Biochemist: The target is ThiS from Acetobacteraceae, a small sulfur carrier in thiamine biosynthesis. Its sequence is: MTDTSLAGTRTAPTLRITVNGEALSLAAGVSVAGLLDHLGLPRRKIAVERNLEIVPRSLYDETLLSDGDQIEIVHFIGGG

The binder is an antibody Fv, numbered sequentially along each chain, starting from: VH: QLQLQESGPGLVKPSETLTLTCTVSGGSINNERDYWVWIRQPPGKGLEWIGHIIYTEMPFYNPSLKSRVTVSVDTSKNQFSLKLNSVAATDTALYYCARFGKLGGAYAFDIWGQGTLVTVSS VL: QSALTQPASVSGSPGQSITISCTGTSSNVRILNYLSWYQQHPGKAPELMIYKASNRASGVSDRFSGSKSGNTASLTISGLQAEDEADYYCSSKLSMKELVFGGGTKLTVL

Structure prediction before any mutation:
């Protein structure tokens, strides 16, 4: 149960997004940075687009995800 | 104000490597938003995307050319470059560099170089 | 071969309206939301006319309009003028990894 709230046992709203074409459910209020943390991905040597639009690295923390978002992530793994 | 200018040889022999450089002036190539793109147009034909680089770090290539192409950037010179290996007559084209930049929430080729003709001939 | 298909040519007389189509595949209609149109006069670099399917670039006449329906985007030129004779290309981003141009359409003004 939640603490002393009358809201009962309801969980936070969820978002359903796609990441590279694969479905993923997350808590509402998650940012691009939170998505990367959830996926265990670094912030360097990575590019992110939300709905075909580049998310600049400087905006990862403040760009919130919305239900139905289509996310593309490209990560260079290993040597450059 | 931002301008792009291609430079490089106009004539390249078959089997050699074509190298072109695009110089960016009136703005910085090193930003978080833009794609820096190479495009070509064979005589009398349409436009063909060759490859591009994002964040001055990540290159991506047309699958039909991927084995022969390299796109790179030199942020200190505010330039990005194309190398196309093992050229043949079918690589004769007008080569453009262009910016694929953000306009009103979408991307478009908003700035083009003037183009440079490269002929592949013995 | 291209993911965006255009007619090879269209023609019209001065004062007419003409439409150039750009048809994508049915598998990703979202790319048409960000489709752009370019005009290229002989011997010159392409110039951006329309972005985001329907927004005119700065300085472009309101005779040029863009629209989309289903998997087809359209460029419409009203009040056709001789200076409109050019090649027209549509383009979009398929993904972060891949950009594409249509095959181009030659507009002839009769």
């Amino acid at each position: 149960m939640t603490d002393t709230s009358l809201a009962g046992t309801r969980t936070a709203p969820t978002l359903r997004i796609t990441v590279n074409g694969e479905a993923l459910s997350l808590a509402a209020g998650v940012s691009v940075a939170g998505l990367l943390d959830h996926l265990g991905l670094p912030r360097r040597k990575i590019a992110v687009e939300r709905n075909l639009e580049i998310v600049p690295r400087s905006l990862y923390d403040e760009t919130l995800l919305s239900d139905g978002d289509q996310i593309e992530i490209v990560h260079f793994i290993g040597g450059g | 104000q931002l301008q792009l200018q291609e430079s490089g040889p106009g004539l390249v022999k078959p089997s050699e490597t074509l190298t072109l450089t695009c110089t960016v002036s009136g703005g910085s190539i090193n930003n978080e938003r833009d794609y820096w793109v190479w495009i070509r147009q064979p005589p009398g034909k349409g436009l063909e995307w060759i490859g591009h680089i994002i964040y001055t770090e990540m290159p991506f290539y047309n699958p039909s050319l991927k084995s022969r192409v390299t796109v790179s950037v030199d942020t200190s010179k505010n330039q990005f470059s194309l190398k196309l290996n093992s050229v043949a007559a079918t690589d004769t084209a007008l080569y453009y560099c262009a910016r694929f930049g953000k306009l009103g929430g979408a991307y478009a080729f908003d700035i083009w170089g003037q183009g440079t003709l490269v002929t592949v001939s013995s | 071969q291209s993911a965006l298909t255009q007619p090879a040519s269209v023609s019209g007389s001065p004062g007419q309206s003409i439409t150039i189509s750009c048809t994508g595949t049915s598998s990703n209609v979202r790319i048409l939301n960000y489709l752009s149109w370019y005009q290229q006069h002989p011997g010159k670099a392409p110039e951006l006319m329309i972005y985001k399917a329907s927004n005119r670039a700065s300085g472009v006449s309101d005779r040029f309009s863009g629209s989309k329906s289903g998997n087809t985007a359209s460029l419409t030129i009203s009040g056709l003028q001789a200076e409109d004779e050019a090649d027209y290309y549509c383009s979009s981003k398929l993904s972060m990894k891949e950009l594409v141009f249509g095959g181009g359409t030659k507009l002839t003004v009769l």

Where does it sit?

Structural biologist: On target strands spanning Ile46 to Glu49 and carrying Glu72 and Val74, plus loop residues including Asn51 through Leu59 and Phe76. Every structure and outcome here comes from prediction, with no measurement of binding.

Biochemist: What happens with light lysine 93 to glutamate plus light methionine 96 to tyrosine?

Structural biologist: Predicted binding is far weaker than for the start, our reference. Light Lys93 forms a salt bridge with target Glu49, and light Met96 lies across the strands. The variant has no reliable placement. Glutamate might repel Glu49, but the two effects cannot be separated.

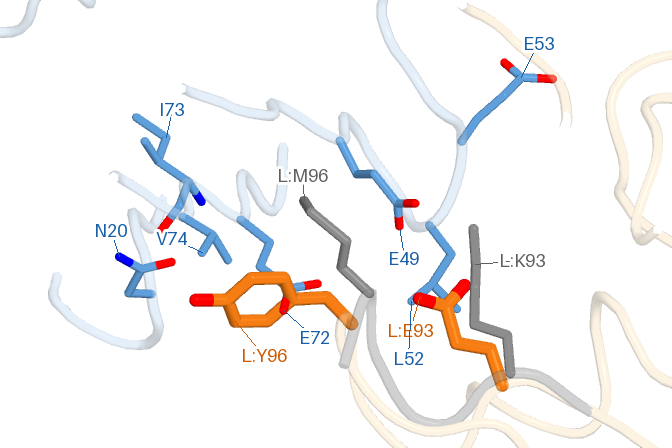
Light lysine 93 to glutamate and methionine 96 to tyrosine, overlaid on the reference pose, with old side chains gray, new ones orange, and target residues including Glu49 and Val74 blue. The close-ups each come from a single predicted structure, whose polar contacts are dashed; the text counts only contacts that most of the models share.

Biochemist: And heavy tyrosine 107 to isoleucine, again with light methionine 96 to tyrosine?

Structural biologist: That also scores far below the reference. Heavy Tyr107 originally rests against target Ile54, but the new arrangement is too uncertain to read. Suspicion falls on the shared light Tyr96, though neither pair isolates it.

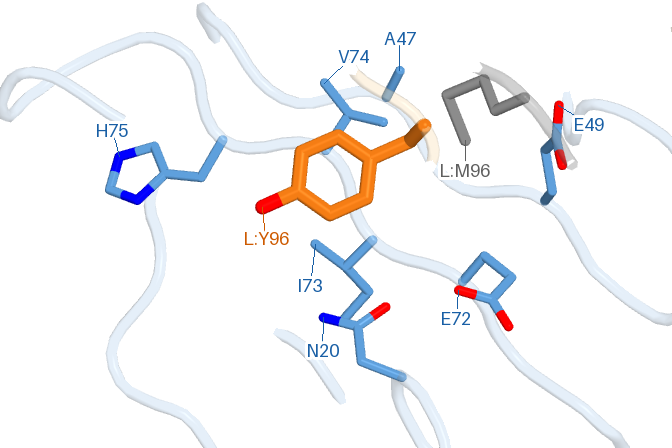
Light methionine 96 to tyrosine, near target Ala47, Glu49, Glu72 and Val74.

Biochemist: What about light lysine 93 to methionine?

Structural biologist: The modelled interface deteriorates. Methionine still touches target Leu52, but cannot reproduce lysine's hydrogen bond to that backbone or its salt bridge with Glu49. Heavy Tyr35 also loses its hydrogen bond to target Glu49, and heavy Tyr55 its packing against target Ile54.

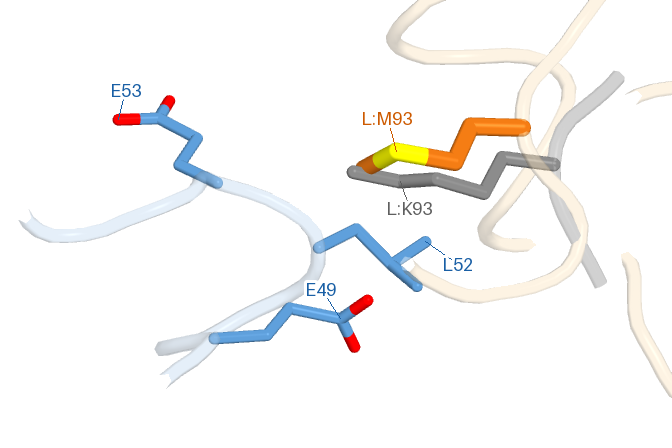
Light lysine 93 to methionine, beside target Glu49, Leu52 and Glu53.

Biochemist: Light leucine 94 to isoleucine?

Structural biologist: Predicted binding is essentially unchanged, so the reference stays. Both isomers only graze target Leu52, which probably leaves their shapes little to influence.

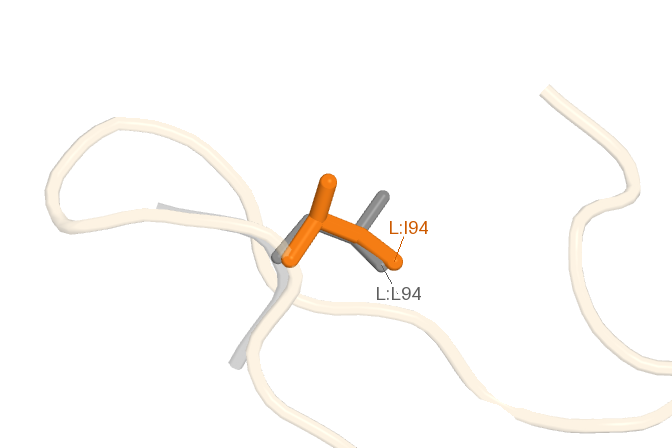
Light leucine 94 to isoleucine, with no target residue near enough to draw.

Biochemist: And light lysine 93 to leucine?

Structural biologist: This is computed to be favorable and becomes the reference. Leucine gives up the salt bridge and only brushes target Glu49 and Leu52, while the backbone hydrogen bond of light Met96 moves from target Glu72 to Glu49. That switch also occurs with methionine at 93, so the contacts do not explain the gain.

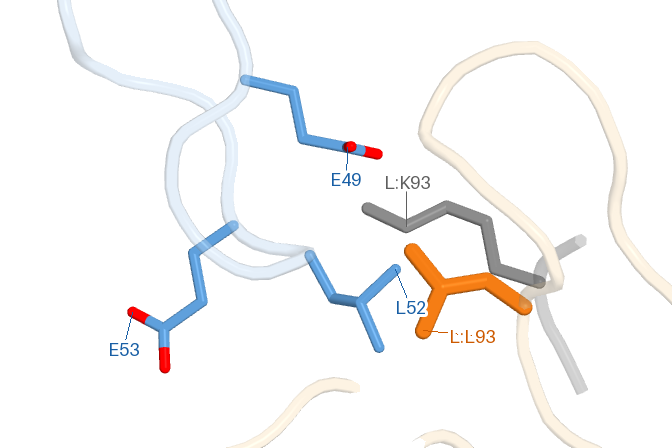
Light lysine 93 to leucine, beside target Glu49, Leu52 and Glu53.

Biochemist: How about light isoleucine 31 to leucine with light serine 95 to threonine?

Structural biologist: The pair is predicted to destabilize the complex greatly. Position 31 loses its faint contact with target Leu52, and threonine presses against target Glu72, where serine skims Glu49 and Leu52. Such modest shifts leave the size of the loss unexplained.

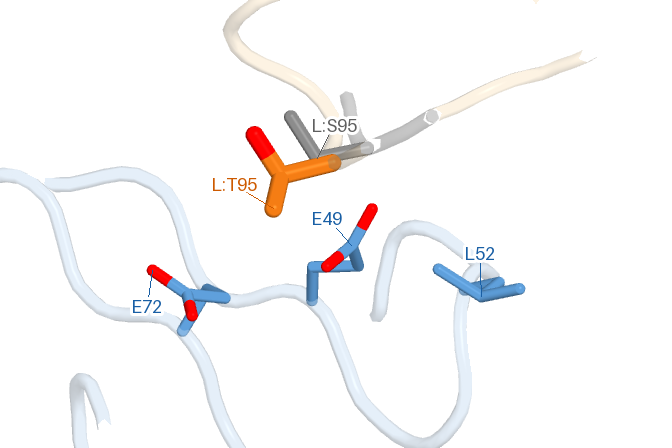
Light serine 95 to threonine, with target Glu49, Leu52 and Glu72.

Biochemist: What does light lysine 97 to glutamate do?

Structural biologist: It makes predicted binding much weaker. Lysine lies against target Val74, whereas the glutamate variant cannot be placed with confidence. Target Glu72 is nearby, so repulsion between carboxylates is a plausible cause.

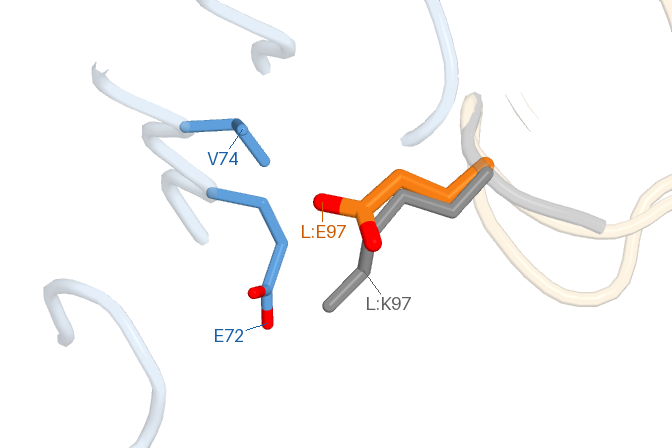
Light lysine 97 to glutamate, overlaid on the reference pose near target Glu72 and Val74.

Biochemist: And light methionine 96 to tyrosine by itself?

Structural biologist: It is computed to be strongly unfavorable. Methionine covers target Ala47, Val48, Glu49 and Val74; with tyrosine, no dependable complex emerges. This largely nonpolar patch may be unable to accommodate the hydroxyl, and the substitution could suffice to explain both earlier pairs containing it.

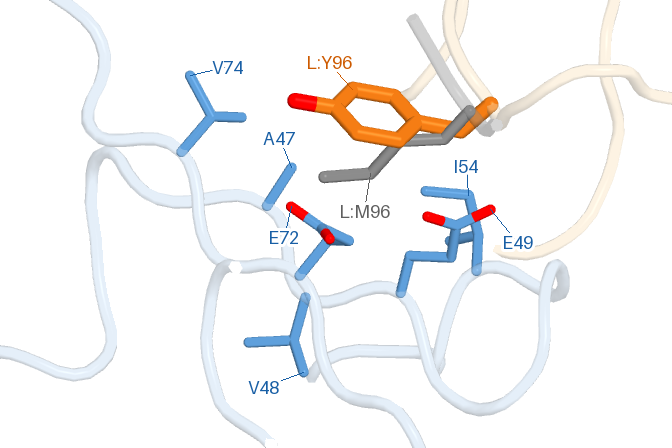
Light methionine 96 to tyrosine, among target Ala47, Val48, Glu49 and Val74.

Biochemist: What about light methionine 96 to isoleucine?

Structural biologist: It scores below the reference. Isoleucine keeps the packing and backbone hydrogen bond with target Glu49 and reaches target Ile54, but loses Ala47, Val48 and Val74. A shorter, branched side chain apparently cannot span the strands.

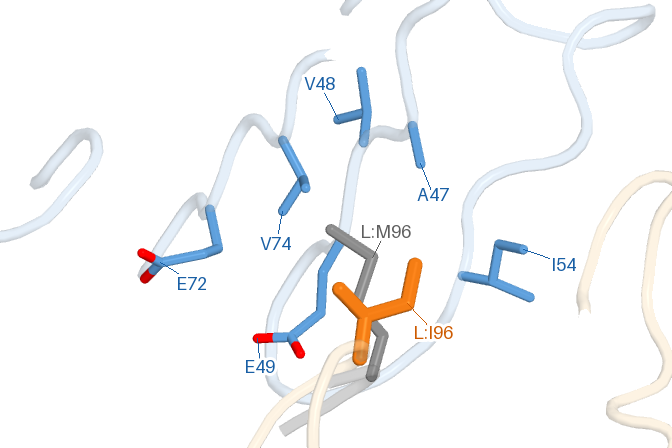
Light methionine 96 to isoleucine, among target Ala47, Glu49, Ile54 and Val74.

Biochemist: Heavy tyrosine 55 to phenylalanine, together with heavy glutamate 57 to tyrosine?

Structural biologist: That scores about level with the reference and is not kept. Phenylalanine retains target Ala47 and Ile54, but loses contact with Arg57 and the hydrogen bond to the Val55 backbone. Heavy position 57 trades its salt bridge with target Arg57 for packing against Lys45. Heavy Glu32 now pairs with that arginine, perhaps compensating.

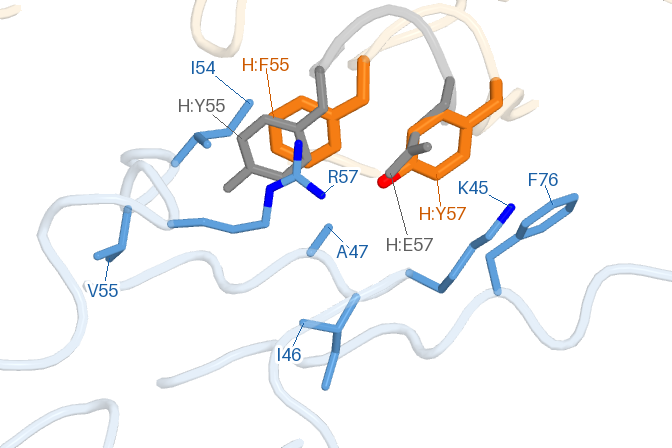
Heavy tyrosine 55 to phenylalanine and glutamate 57 to tyrosine, with target Lys45, Ala47, Ile54, Val55 and Arg57.

Biochemist: And heavy tyrosine 55 to phenylalanine with light methionine 96 to phenylalanine?

Structural biologist: The modelled interface improves, and both enter the reference. Light Phe96 keeps methionine's contacts and adds target Ile54 and Glu72. Heavy Phe55 retains its packing without the hydrogen bond to target Val55. Broader coverage of the strands may explain the gain, though neither substitution is isolated. Since a ring fits at light 96, tyrosine's hydroxyl looks the likelier problem there.

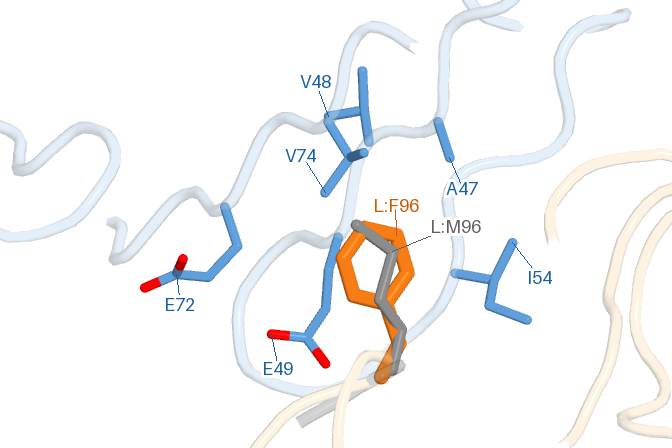
Light methionine 96 to phenylalanine, among target Ala47, Val48, Glu49, Ile54, Glu72 and Val74.

Biochemist: What about heavy methionine 58 to phenylalanine plus heavy phenylalanine 60 to tyrosine?

Structural biologist: Predicted binding is far weaker. In the reference, heavy Met58 nestles among target Ile46, Ala47, Val74 and Phe76, and heavy Phe60 meets Val74. The variant finds no convincing position. A rigid ring or an added hydroxyl might disrupt this hydrophobic cluster; either could be responsible.

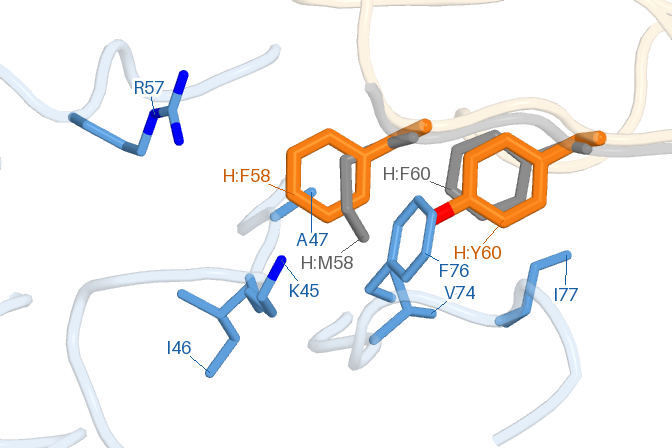
Heavy methionine 58 to phenylalanine and phenylalanine 60 to tyrosine, near target Ile46, Ala47, Val74 and Phe76.

Biochemist: Light tyrosine 34 to histidine?

Structural biologist: It is predicted to stabilize the complex and is carried forward. Tyrosine touches target Leu52 and hydrogen bonds to Glu53, while histidine packs against both. Heavy Glu32 and Tyr107 gain hydrogen bonds to the target backbone at Arg57 and Ile54, respectively. The smaller ring may let this target loop settle more snugly.

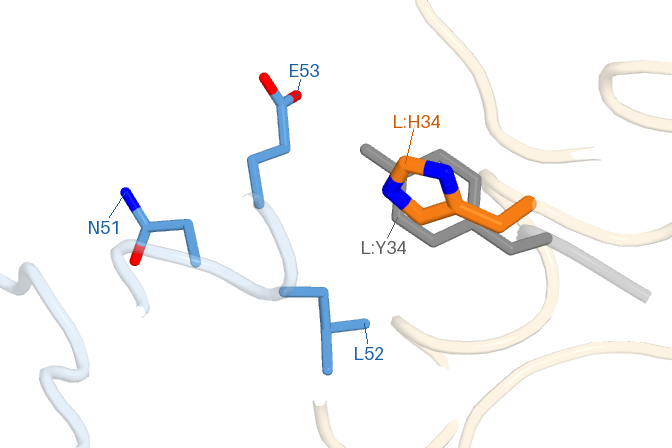
Light tyrosine 34 to histidine, beside target Asn51, Leu52 and Glu53.

Biochemist: How does heavy isoleucine 54 to leucine fare with heavy tyrosine 107 to phenylalanine?

Structural biologist: The combination is computed to be unfavorable. Heavy Phe107 touches target Glu53 and Ile54 but, lacking the hydroxyl, loses the hydrogen bond to the latter's backbone. Heavy position 54 loosens its packing against target Ile54, and heavy Tyr35 loses its own. Any of these could contribute.

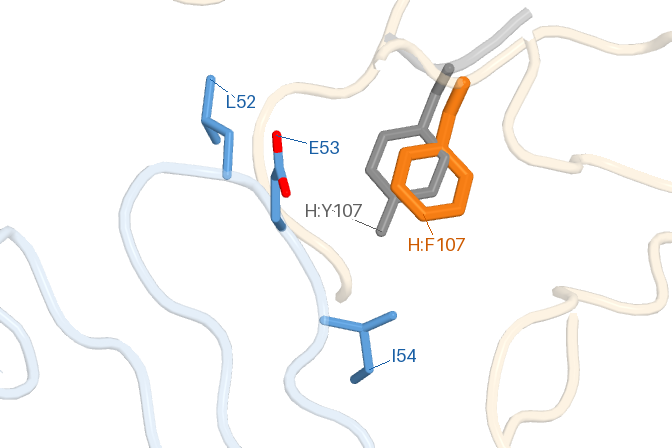
Heavy tyrosine 107 to phenylalanine, with target Leu52, Glu53 and Ile54.

Biochemist: And heavy glutamate 32 to threonine?

Structural biologist: The modelled interface deteriorates sharply. Glutamate lies along target Pro56, Arg57 and Ser58, hydrogen bonding to the latter two. Threonine, shorter and uncharged, merely grazes target Ile54, and the salt bridge from heavy Glu57 to target Arg57 disappears too. New light chain contacts seemingly cannot compensate.

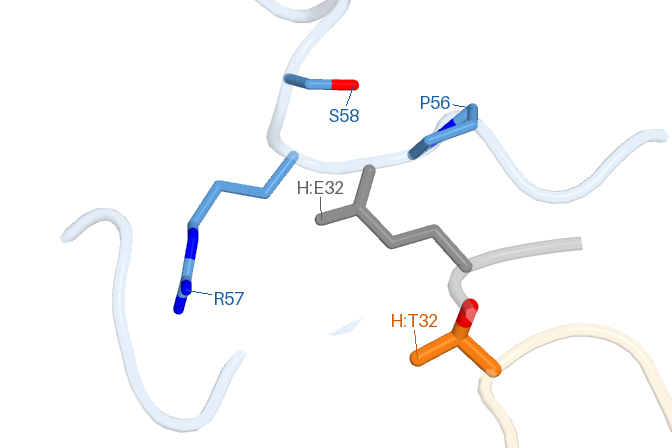
Heavy glutamate 32 to threonine, near target Pro56, Arg57 and Ser58.

Biochemist: What about heavy arginine 33 to tyrosine with light leucine 93 to proline?

Structural biologist: It scores below the reference. Tyrosine rests on target Pro56, which arginine only skims, while proline loses leucine's slight contact with target Glu49. Heavy Tyr107 loses its hydrogen bond to target Ile54, and light Arg30 its packing against target Leu52. Proline may distort its loop, but its share is uncertain.

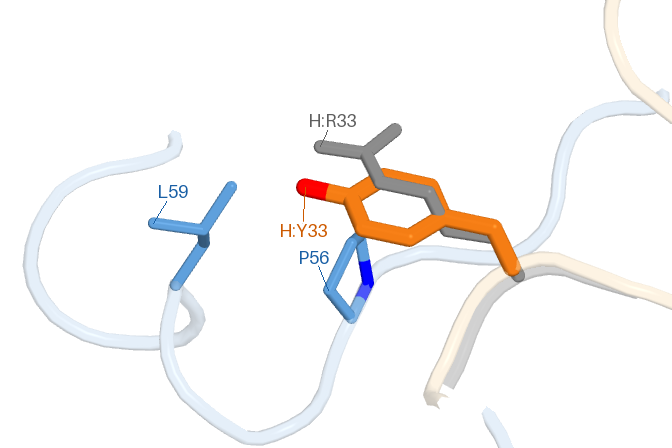
Heavy arginine 33 to tyrosine, beside target Pro56 and Leu59.

Biochemist: Which design comes out best overall?

Structural biologist: The one with heavy Phe55 and light His34, Leu93 and Phe96. Its interface is confidently modelled, and predicted binding is far stronger than at the start. Its sequence is: VH: QLQLQESGPGLVKPSETLTLTCTVSGGSINNERDYWVWIRQPPGKGLEWIGHIIFTEMPFYNPSLKSRVTVSVDTSKNQFSLKLNSVAATDTALYYCARFGKLGGAYAFDIWGQGTLVTVSS VL: QSALTQPASVSGSPGQSITISCTGTSSNVRILNHLSWYQQHPGKAPELMIYKASNRASGVSDRFSGSKSGNTASLTISGLQAEDEADYYCSSLLSFKELVFGGGTKLTVL

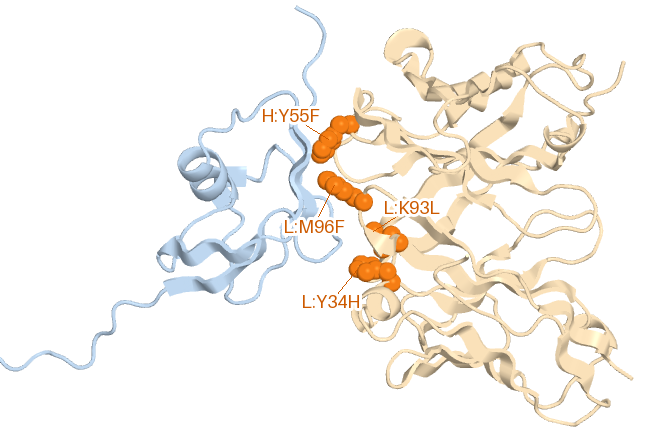
The whole final complex, with the target pale blue, the binder pale orange and side chains that differ from the start as orange spheres.

Biochemist: So what does this target want from a binder?

Structural biologist: The predictions favor hydrophobic cover for its strands, from light Phe96 and heavy Phe55, Met58 and Phe60, surrounded by polar partners. Heavy Glu32 and Glu57 hold the loop around target Arg57, heavy Tyr107 bonds to the target Ile54 backbone, and heavy Lys102 and light Lys97 pair with target Glu53 and Glu72, respectively. Histidine is preferred over tyrosine at light 34, and leucine over lysine or methionine at light 93.

They disfavor tyrosine or isoleucine at light 96, glutamate at light 97 and threonine at heavy 32. Judging only from paired substitutions, they also favor leaving heavy 54, 58, 60 and 107 and light 31 and 95 alone, even when a replacement looks conservative.